Tuning a minibinder against a bacterial CaMKII association-domain protein

The surface this binder covers is made mostly of beta strands, where aromatic and aliphatic side chains lie among polar ones. It belongs to a bacterial protein containing a calcium/calmodulin-dependent protein kinase II (CaMKII) association domain. The binder, a 76-residue minibinder, meets it with an N-terminal loop and two helices.

The target sequence: MEKTDDILIDQKGASQQFTEEQQSVLKTMDKWIKAVTTTDPETVAKLYAKDAVFWGTVSPFLRTTPQGTKDYFEHFMGLEHLNAIYYKPMVRVYGDIAVNSGYYTFFHEKDGKMMSIPARYTFVYRKDSDGEWYIIDHHSSAVPQNV

The starting design: QKLGNISPKIALKYLELFIEELRKRGDFESVKDPLETILYNNFSKEEWEEILQKLIEKFPDFKEILEEVKEEIEKQ

Modelled complex:
Amino acid sequence: MEKTDDILIDQKGASQQFTEEQQSVLKTMDKWIKAVTTTDPETVAKLYAKDAVFWGTVSPFLRTTPQGTKDYFEHFMGLEHLNAIYYKPMVRVYGDIAVNSGYYTFFHEKDGKMMSIPARYTFVYRKDSDGEWYIIDHHSSAVPQNV
Amino acid sequence: QKLGNISPKIALKYLELFIEELRKRGDFESVKDPLETILYNNFSKEEWEEILQKLIEKFPDFKEILEEVKEEIEKQ
């Protein structure tokens, strides 16, 4: 058992104890997961602020513009039957800024085979004047396989 | 959470891959919340009962946590 439990939200308690603001951030995460399963990169790109900075799981390049973010998803969302499951979200809210760190696994098909891409993420959001959370930073990396 | 535009058979395969990933890391607990949500929101009772039974058969080391998932969905 690791000795880092004071920095981790108890997943059972955290999911039962999320504040209303934390729940609103998780609703934005749910929107992002749903958007990724569409064939429309614009739907996912709209969740990012104009000044967002994005490191995608399957690209070596930093995306610093809306077009760069959309370009990433144009390629990524070409994966067949793309789906995702996220888990262990750790949500922290600081006024109009929020951070969601956790895990997600992407699933897709390739030549009839079921494939997965396990990954870790951090999203940073800013709450806009419309009361919605928009992604201002997103870092995603594959889970290392042999460390 | 939702698995979009796929059949229950494909969903089962994705859940098997998910559980295999968690097993490799010794992370049994992380299966619970996402499976409860996915199964409850996307499948009929007959479908998610069959999915859970097949997962328990393939991953007996997850039996206890998967039974907890079943119990939580049944409370809904």

All structures and binding effects here are computed rather than measured, and may be mistaken. Each mutant is compared with the parent sequence, meaning the best design up to that point.

Q: What happens when S30->M, K32->R and P34->Y are made together in the binder's second helix? S30 rests against target Y87 and K88, P34 against target I85 and Y87, and K32 has no lasting contact.

A: The mutant is expected to be a much weaker binder, and it has no reliable modelled placement. Bulky replacements for two small interface residues may crowd the area around target Y87, though no single swap can be blamed.

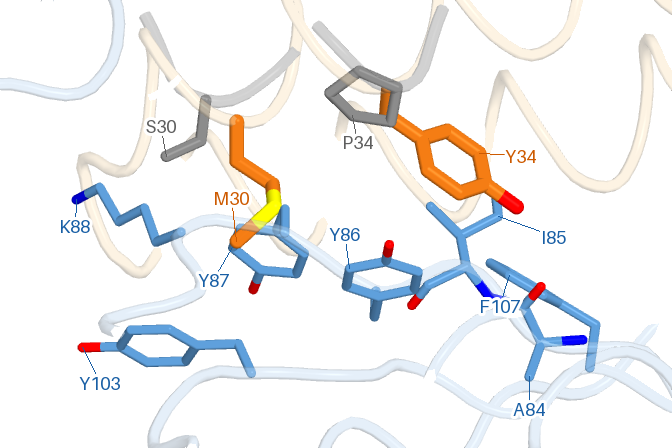
Binder swaps P34->Y and S30->M near target I85, Y87 and K88, with old side chains in gray, new ones in orange and target residues in blue. Here and below, any dashes link polar atoms that lie close in one sampled model; the text goes by what most predictions agree on, which may be fewer bonds.

Q: Binder Q1 touches target I85 and Y86 and hydrogen bonds to the latter's backbone. What does Q1->F do?

A: Predicted binding is about the same, so the parent sequence stays. The phenylalanine finds no steady partner, and nearby binder residues lose contacts with target H81, N83 and H108. The glutamine's interactions appear dispensable.

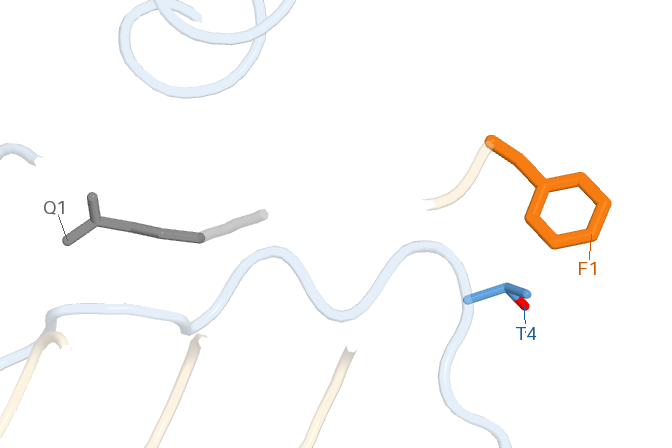
Binder swap Q1->F, shown with target T4.

Q: F18, in the binder's first helix, sits against target I85, Y87 and F107. How does F18->S fare?

A: The calculation strongly disfavors it and cannot place the binder with confidence. Serine is small and polar, so it probably leaves bare a hydrophobic patch that the phenyl ring covers.

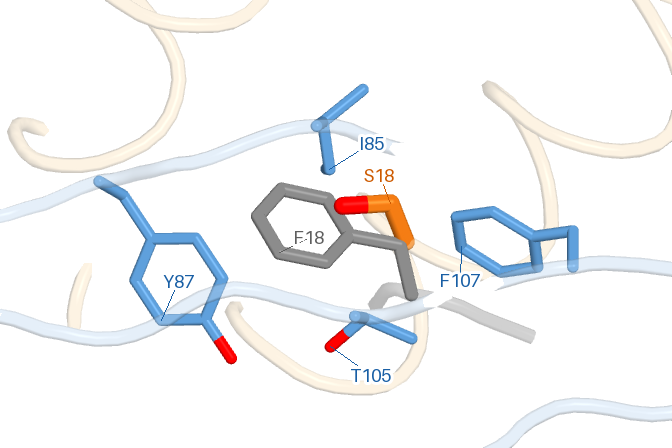
Binder swap F18->S beside target I85, Y87, T105 and F107.

Q: In the loop between the helices, binder D27 forms a salt bridge with target K88. What comes of D27->E?

A: A weaker binder is expected, with an uncertain bound position. The charge is unchanged, so glutamate's extra length may suit this short loop less well, but there is no dependable structure to confirm that.

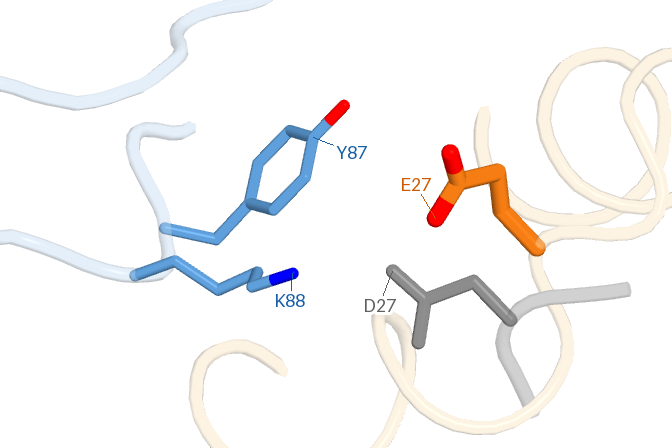
Binder swap D27->E near target Y87 and K88.

Q: What about F18->L, which puts leucine where the binder's ring meets target I85, Y87 and F107?

A: This mutant is expected to bind far more weakly, and no convincing complex emerges. Taken with the serine result, it suggests that hydrophobicity alone is not enough. The patch seems to need the reach and flat face of the ring.

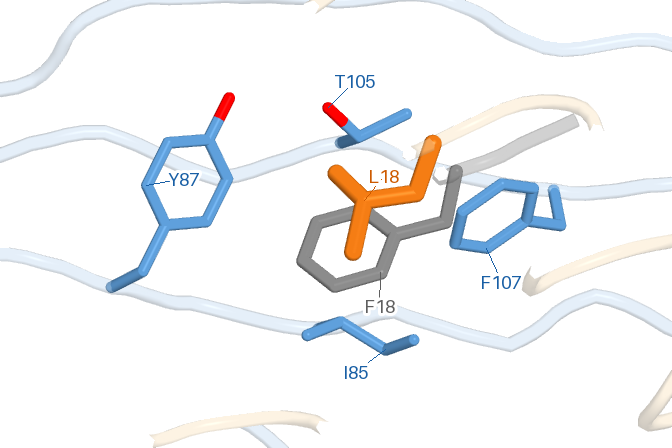
Binder swap F18->L beside target I85, Y87, T105 and F107.

Q: Binder L17, also in the first helix, lies across target F107, M114, M115 and S116. What is the effect of L17->P?

A: The swap is heavily disfavored by the calculation, which leaves the binder's position unresolved. Proline lacks the backbone hydrogen that helical bonding needs, so it probably distorts the helix as well as removing leucine's packing.

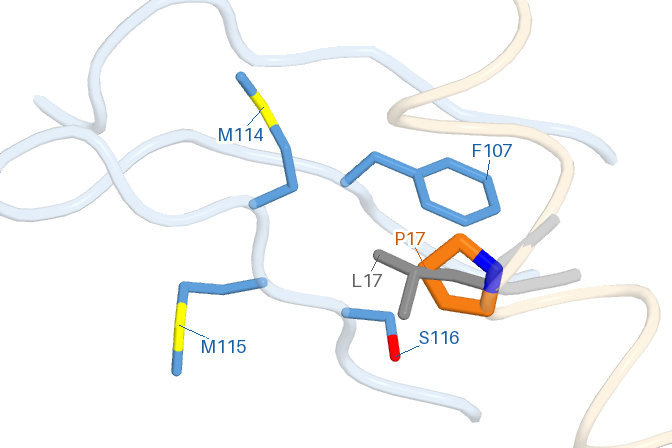
Binder swap L17->P with target F107, M114, M115 and S116.

Q: Binder E21 hydrogen bonds to target Y87 and T105 and leans on target T105 and P118. How does E21->Q compare?

A: It is expected to be a weaker binder. Glutamine keeps the hydrogen bonds and the P118 contact but no longer packs against T105, while binder G4, I6 and Y14 lose contacts with target N83, H81 and H108, respectively. A charged carboxylate may accept hydrogen bonds from the target's hydroxyls better than a neutral amide does.

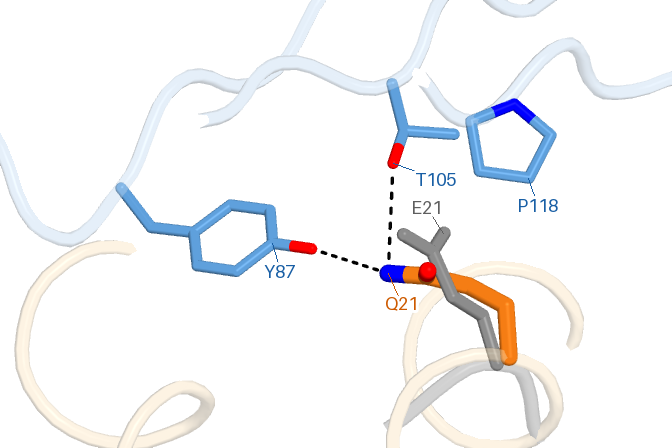
Binder swap E21->Q with target Y87, T105 and P118.

Q: K2, in the binder's N-terminal loop, only grazes target N83 and A84. What does K2->Y do?

A: The calculation favors it, and this mutant becomes the parent sequence. The tyrosine settles against target K34, plausibly laying its ring along the lysine's hydrocarbon stem. That seems to outweigh losing the contacts of binder Q1 with target I85 and binder I6 with target H81, along with the salt bridge to target K88.

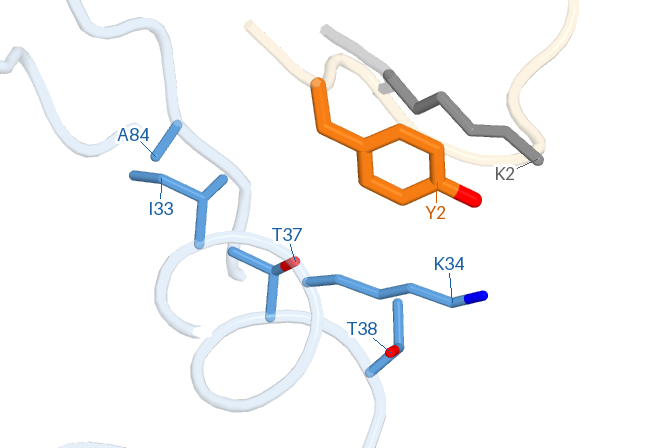
Binder swap K2->Y near target I33, K34, T37 and A84.

Q: How do L17->V, D33->E and I38->E fare together? In the new parent sequence, binder L17 contacts target F107 and M114, D33 brushes target Q16, and I38 meets target I85.

A: Much weaker binding is expected, with no trustworthy arrangement of the two chains. Valine is shorter than leucine and less suited to helices, and glutamate at position 38 brings a charge to a hydrophobic contact. Either could contribute, but this mutant cannot separate the swaps.

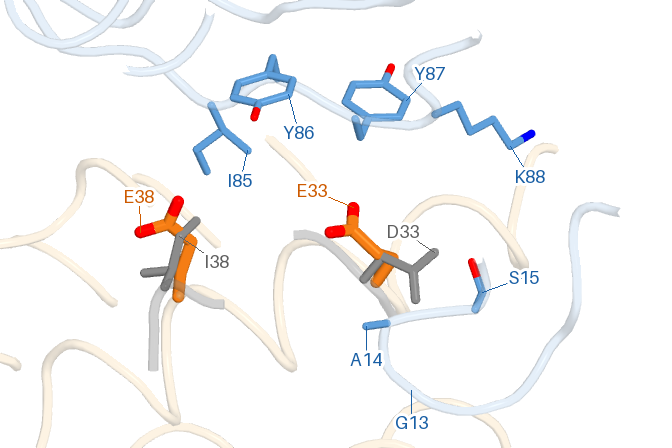
Binder swaps D33->E and I38->E, shown with target S15, I85, Y87 and K88.

Q: And what of D33->E alone, at the second-helix position that just reaches target Q16?

A: This one is expected to be a stronger binder and is carried forward. E33 has no persistent target contact, so the contacts do not explain the gain, though glutamate's greater preference for helices might. The result also points to L17->V, I38->E or both as the previous mutant's problem.

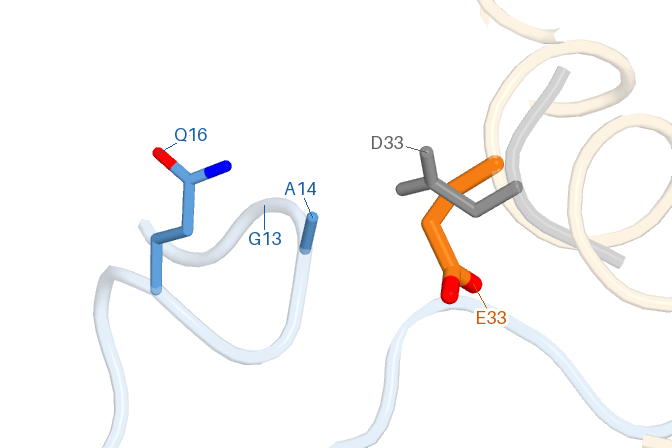
Binder swap D33->E near target G13, A14 and Q16.

Q: What follows from L3->P, L22->P and E29->D? Binder L3 now lies against target N83, I85 and F107, with backbone hydrogen bonds to target N83 and A84. Binder L22 touches target Y87, while E29 has no regular partner.

A: The combination is strongly disfavored, and the calculation finds no clear way to seat it. Proline could disturb both the loop's backbone pairing at position 3 and the first helix at position 22, although each swap's share is unknown.

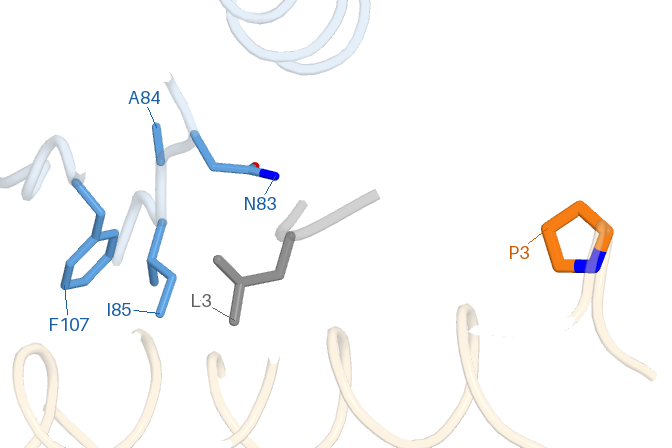
Binder swap L3->P with target N83, A84, I85 and F107.

Q: In the current parent sequence, binder Y2 nestles against target I33, K34 and T37. How does Y2->M turn out?

A: It is expected to be a far weaker binder. Methionine only skims target N83, and the binder shifts, regaining the salt bridge to target K88 but losing G4's hydrogen bond to target N83 and S30's packing against K88. A flexible chain apparently cannot hold the site that tyrosine occupies.

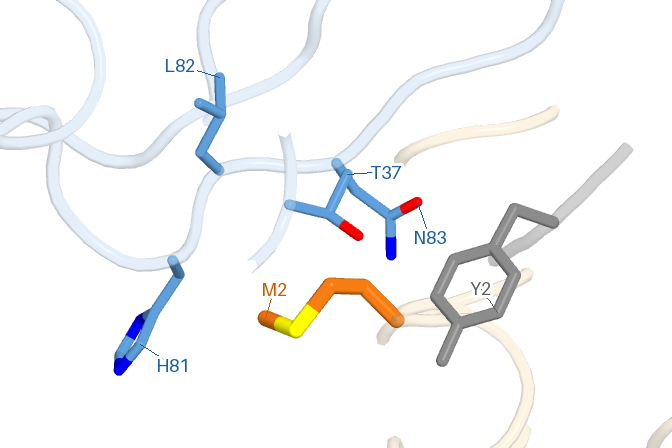
Binder swap Y2->M near target T37, H81, L82 and N83.

Q: What do Q1->L, I6->N and S30->F do as a set? Binder Q1 touches target Y86 and pairs with its backbone, I6 lightly contacts target N83, and S30 sits by target Y87 and K88.

A: The calculation disfavors them by a wide margin and gives no credible binding geometry. As in the first mutant, position 30 receives a large side chain, which hints at crowding, but in both cases other swaps could be responsible.

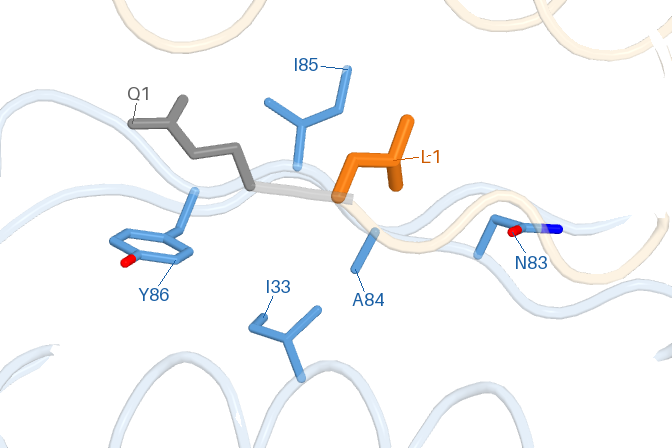
Binder swap Q1->L with target I33, A84, I85 and Y86.

Q: Y2->F removes just the hydroxyl from the binder ring that meets target I33, K34 and T37. What is the result?

A: Weaker binding is expected. Phenylalanine leaves that site and makes only glancing contact with target N83, A84 and I85. Binder L3 also loses target F107, and binder G4 its hydrogen bond to N83. The hydroxyl may help position the ring on this partly polar surface, although no hydrogen bond from it is seen.

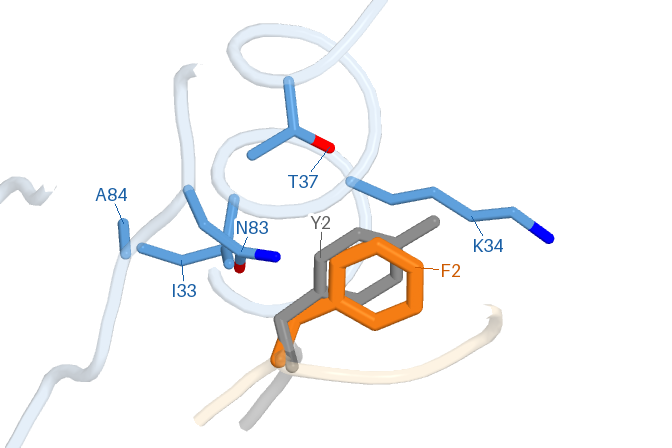
Binder swap Y2->F near target I33, K34, T37 and N83.

Q: R25, late in the binder's first helix, hydrogen bonds to target Y87. What happens with R25->M?

A: This mutant is disfavored by the calculation. Methionine trades the hydrogen bond for packing against target Y103, and binder L3 loses touch with target F107. In this background, the new nonpolar contact seems not to cover the losses.

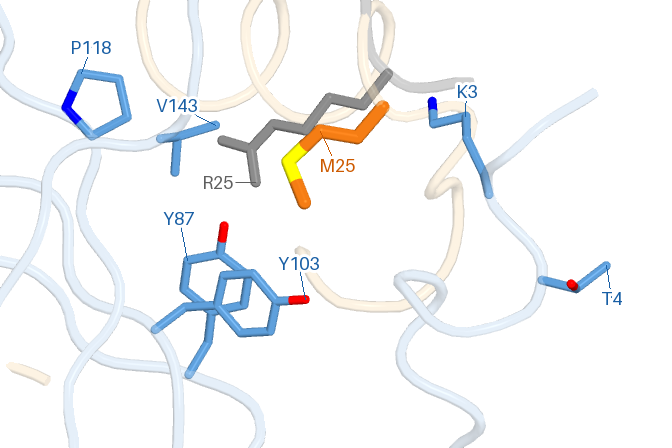
Binder swap R25->M with target T4, Y87, Y103 and P118.

Q: What if Q1->M and L3->F accompany R25->M? In the parent sequence, binder Q1 pairs with target Y86, L3 contacts target N83, A84, I85 and F107, and R25 bonds to target Y87.

A: The mutant is expected to be a stronger binder, and all three swaps enter the parent sequence. F3 spreads over target N83, I85 and F107 without leucine's backbone hydrogen bonds, M25 meets target Y103, and binder M1 has no stable contact. Binder I6 and I10 gain packing against target H81 and the salt bridge to target K88 returns, while binder Y2, S30 and P34 let go of target I33, K88 and Y87, respectively.

Since R25->M alone is disfavored, the gain presumably involves one or both N-terminal swaps. The broader ring at position 3 is a plausible cause, but it is never tested alone.

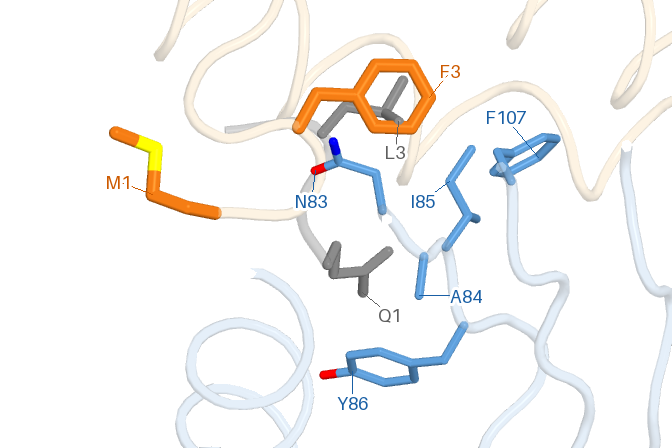
Binder swaps L3->F and Q1->M near target N83, I85, Y86 and F107.

Q: How do G4->A, L15->F and L22->K compare with that parent sequence? Binder G4 makes a backbone hydrogen bond to target N83, L15 scarcely reaches target I85, and L22 rests on target Y87.

A: They are strongly disfavored by the calculation. F15 now presses on I85, K22 both touches and hydrogen bonds to Y87, and binder S30 bonds to target K88. However, A4 loses the bond to N83, binder I6 and I10 leave target H81, and I10 also leaves target M114. Loosening this end of the interface may cost more than the new contacts supply, though no swap is isolated.

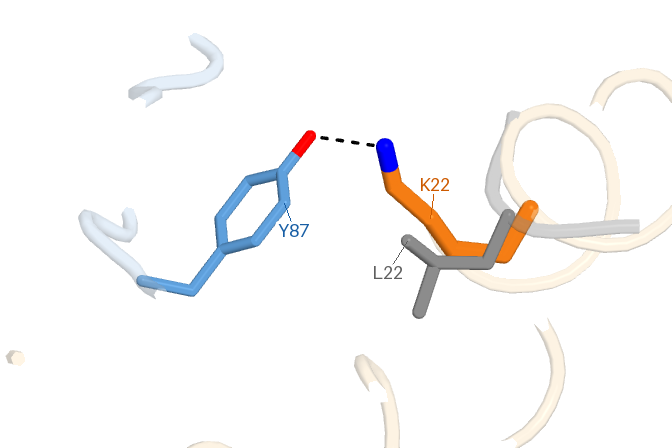
Binder swap L22->K beside target Y87.

The best design overall carries Q1->M, K2->Y, L3->F, R25->M and D33->E, and it is expected to be a much stronger binder than the starting design, with a confidently modelled interface.

Its sequence: MYFGNISPKIALKYLELFIEELRKMGDFESVKEPLETILYNNFSKEEWEEILQKLIEKFPDFKEILEEVKEEIEKQ

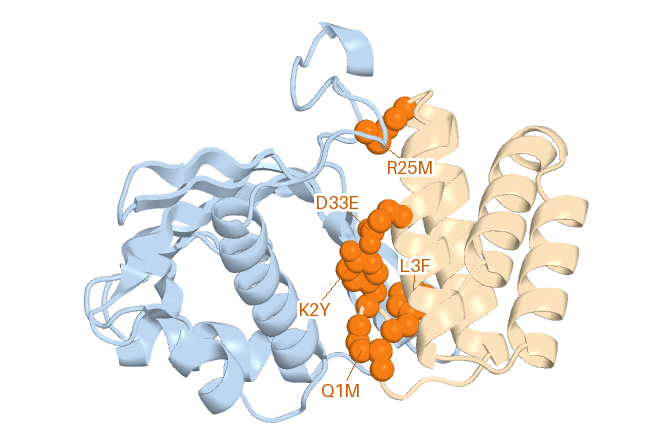
The whole final complex, with the target in pale blue, the binder in pale orange and side chains that differ from the start as orange spheres.

What the predictions favor against this target is hydrophobic coverage of its I85, Y87, F107 and M114. The binder's first helix supplies much of that through Y14, L17, F18 and L22, supported by P34 and I38 in the second. The evidence is clearest at position 18, where phenylalanine is far preferred to leucine or serine. Among the binder's polar contacts, glutamate is favored over glutamine at 21, facing target Y87 and T105, and aspartate over glutamate at 27, near target K88.

In the binder's N-terminal loop, the predictions favor tyrosine at position 2, reaching target K34, over methionine or phenylalanine. The best design also keeps G4 bonded to target N83. Binder F3 and M25 are supported only as part of a combination with M1, whereas E33 helps without a steady target contact.

The predictions argue against proline in the first helix and against shrinking its hydrophobic side chains. More tentatively, because these swaps come in groups, they discourage bulky residues at binder positions 30 and 34, proline at 3, and charges at the nonpolar contacts made by 22 and 38.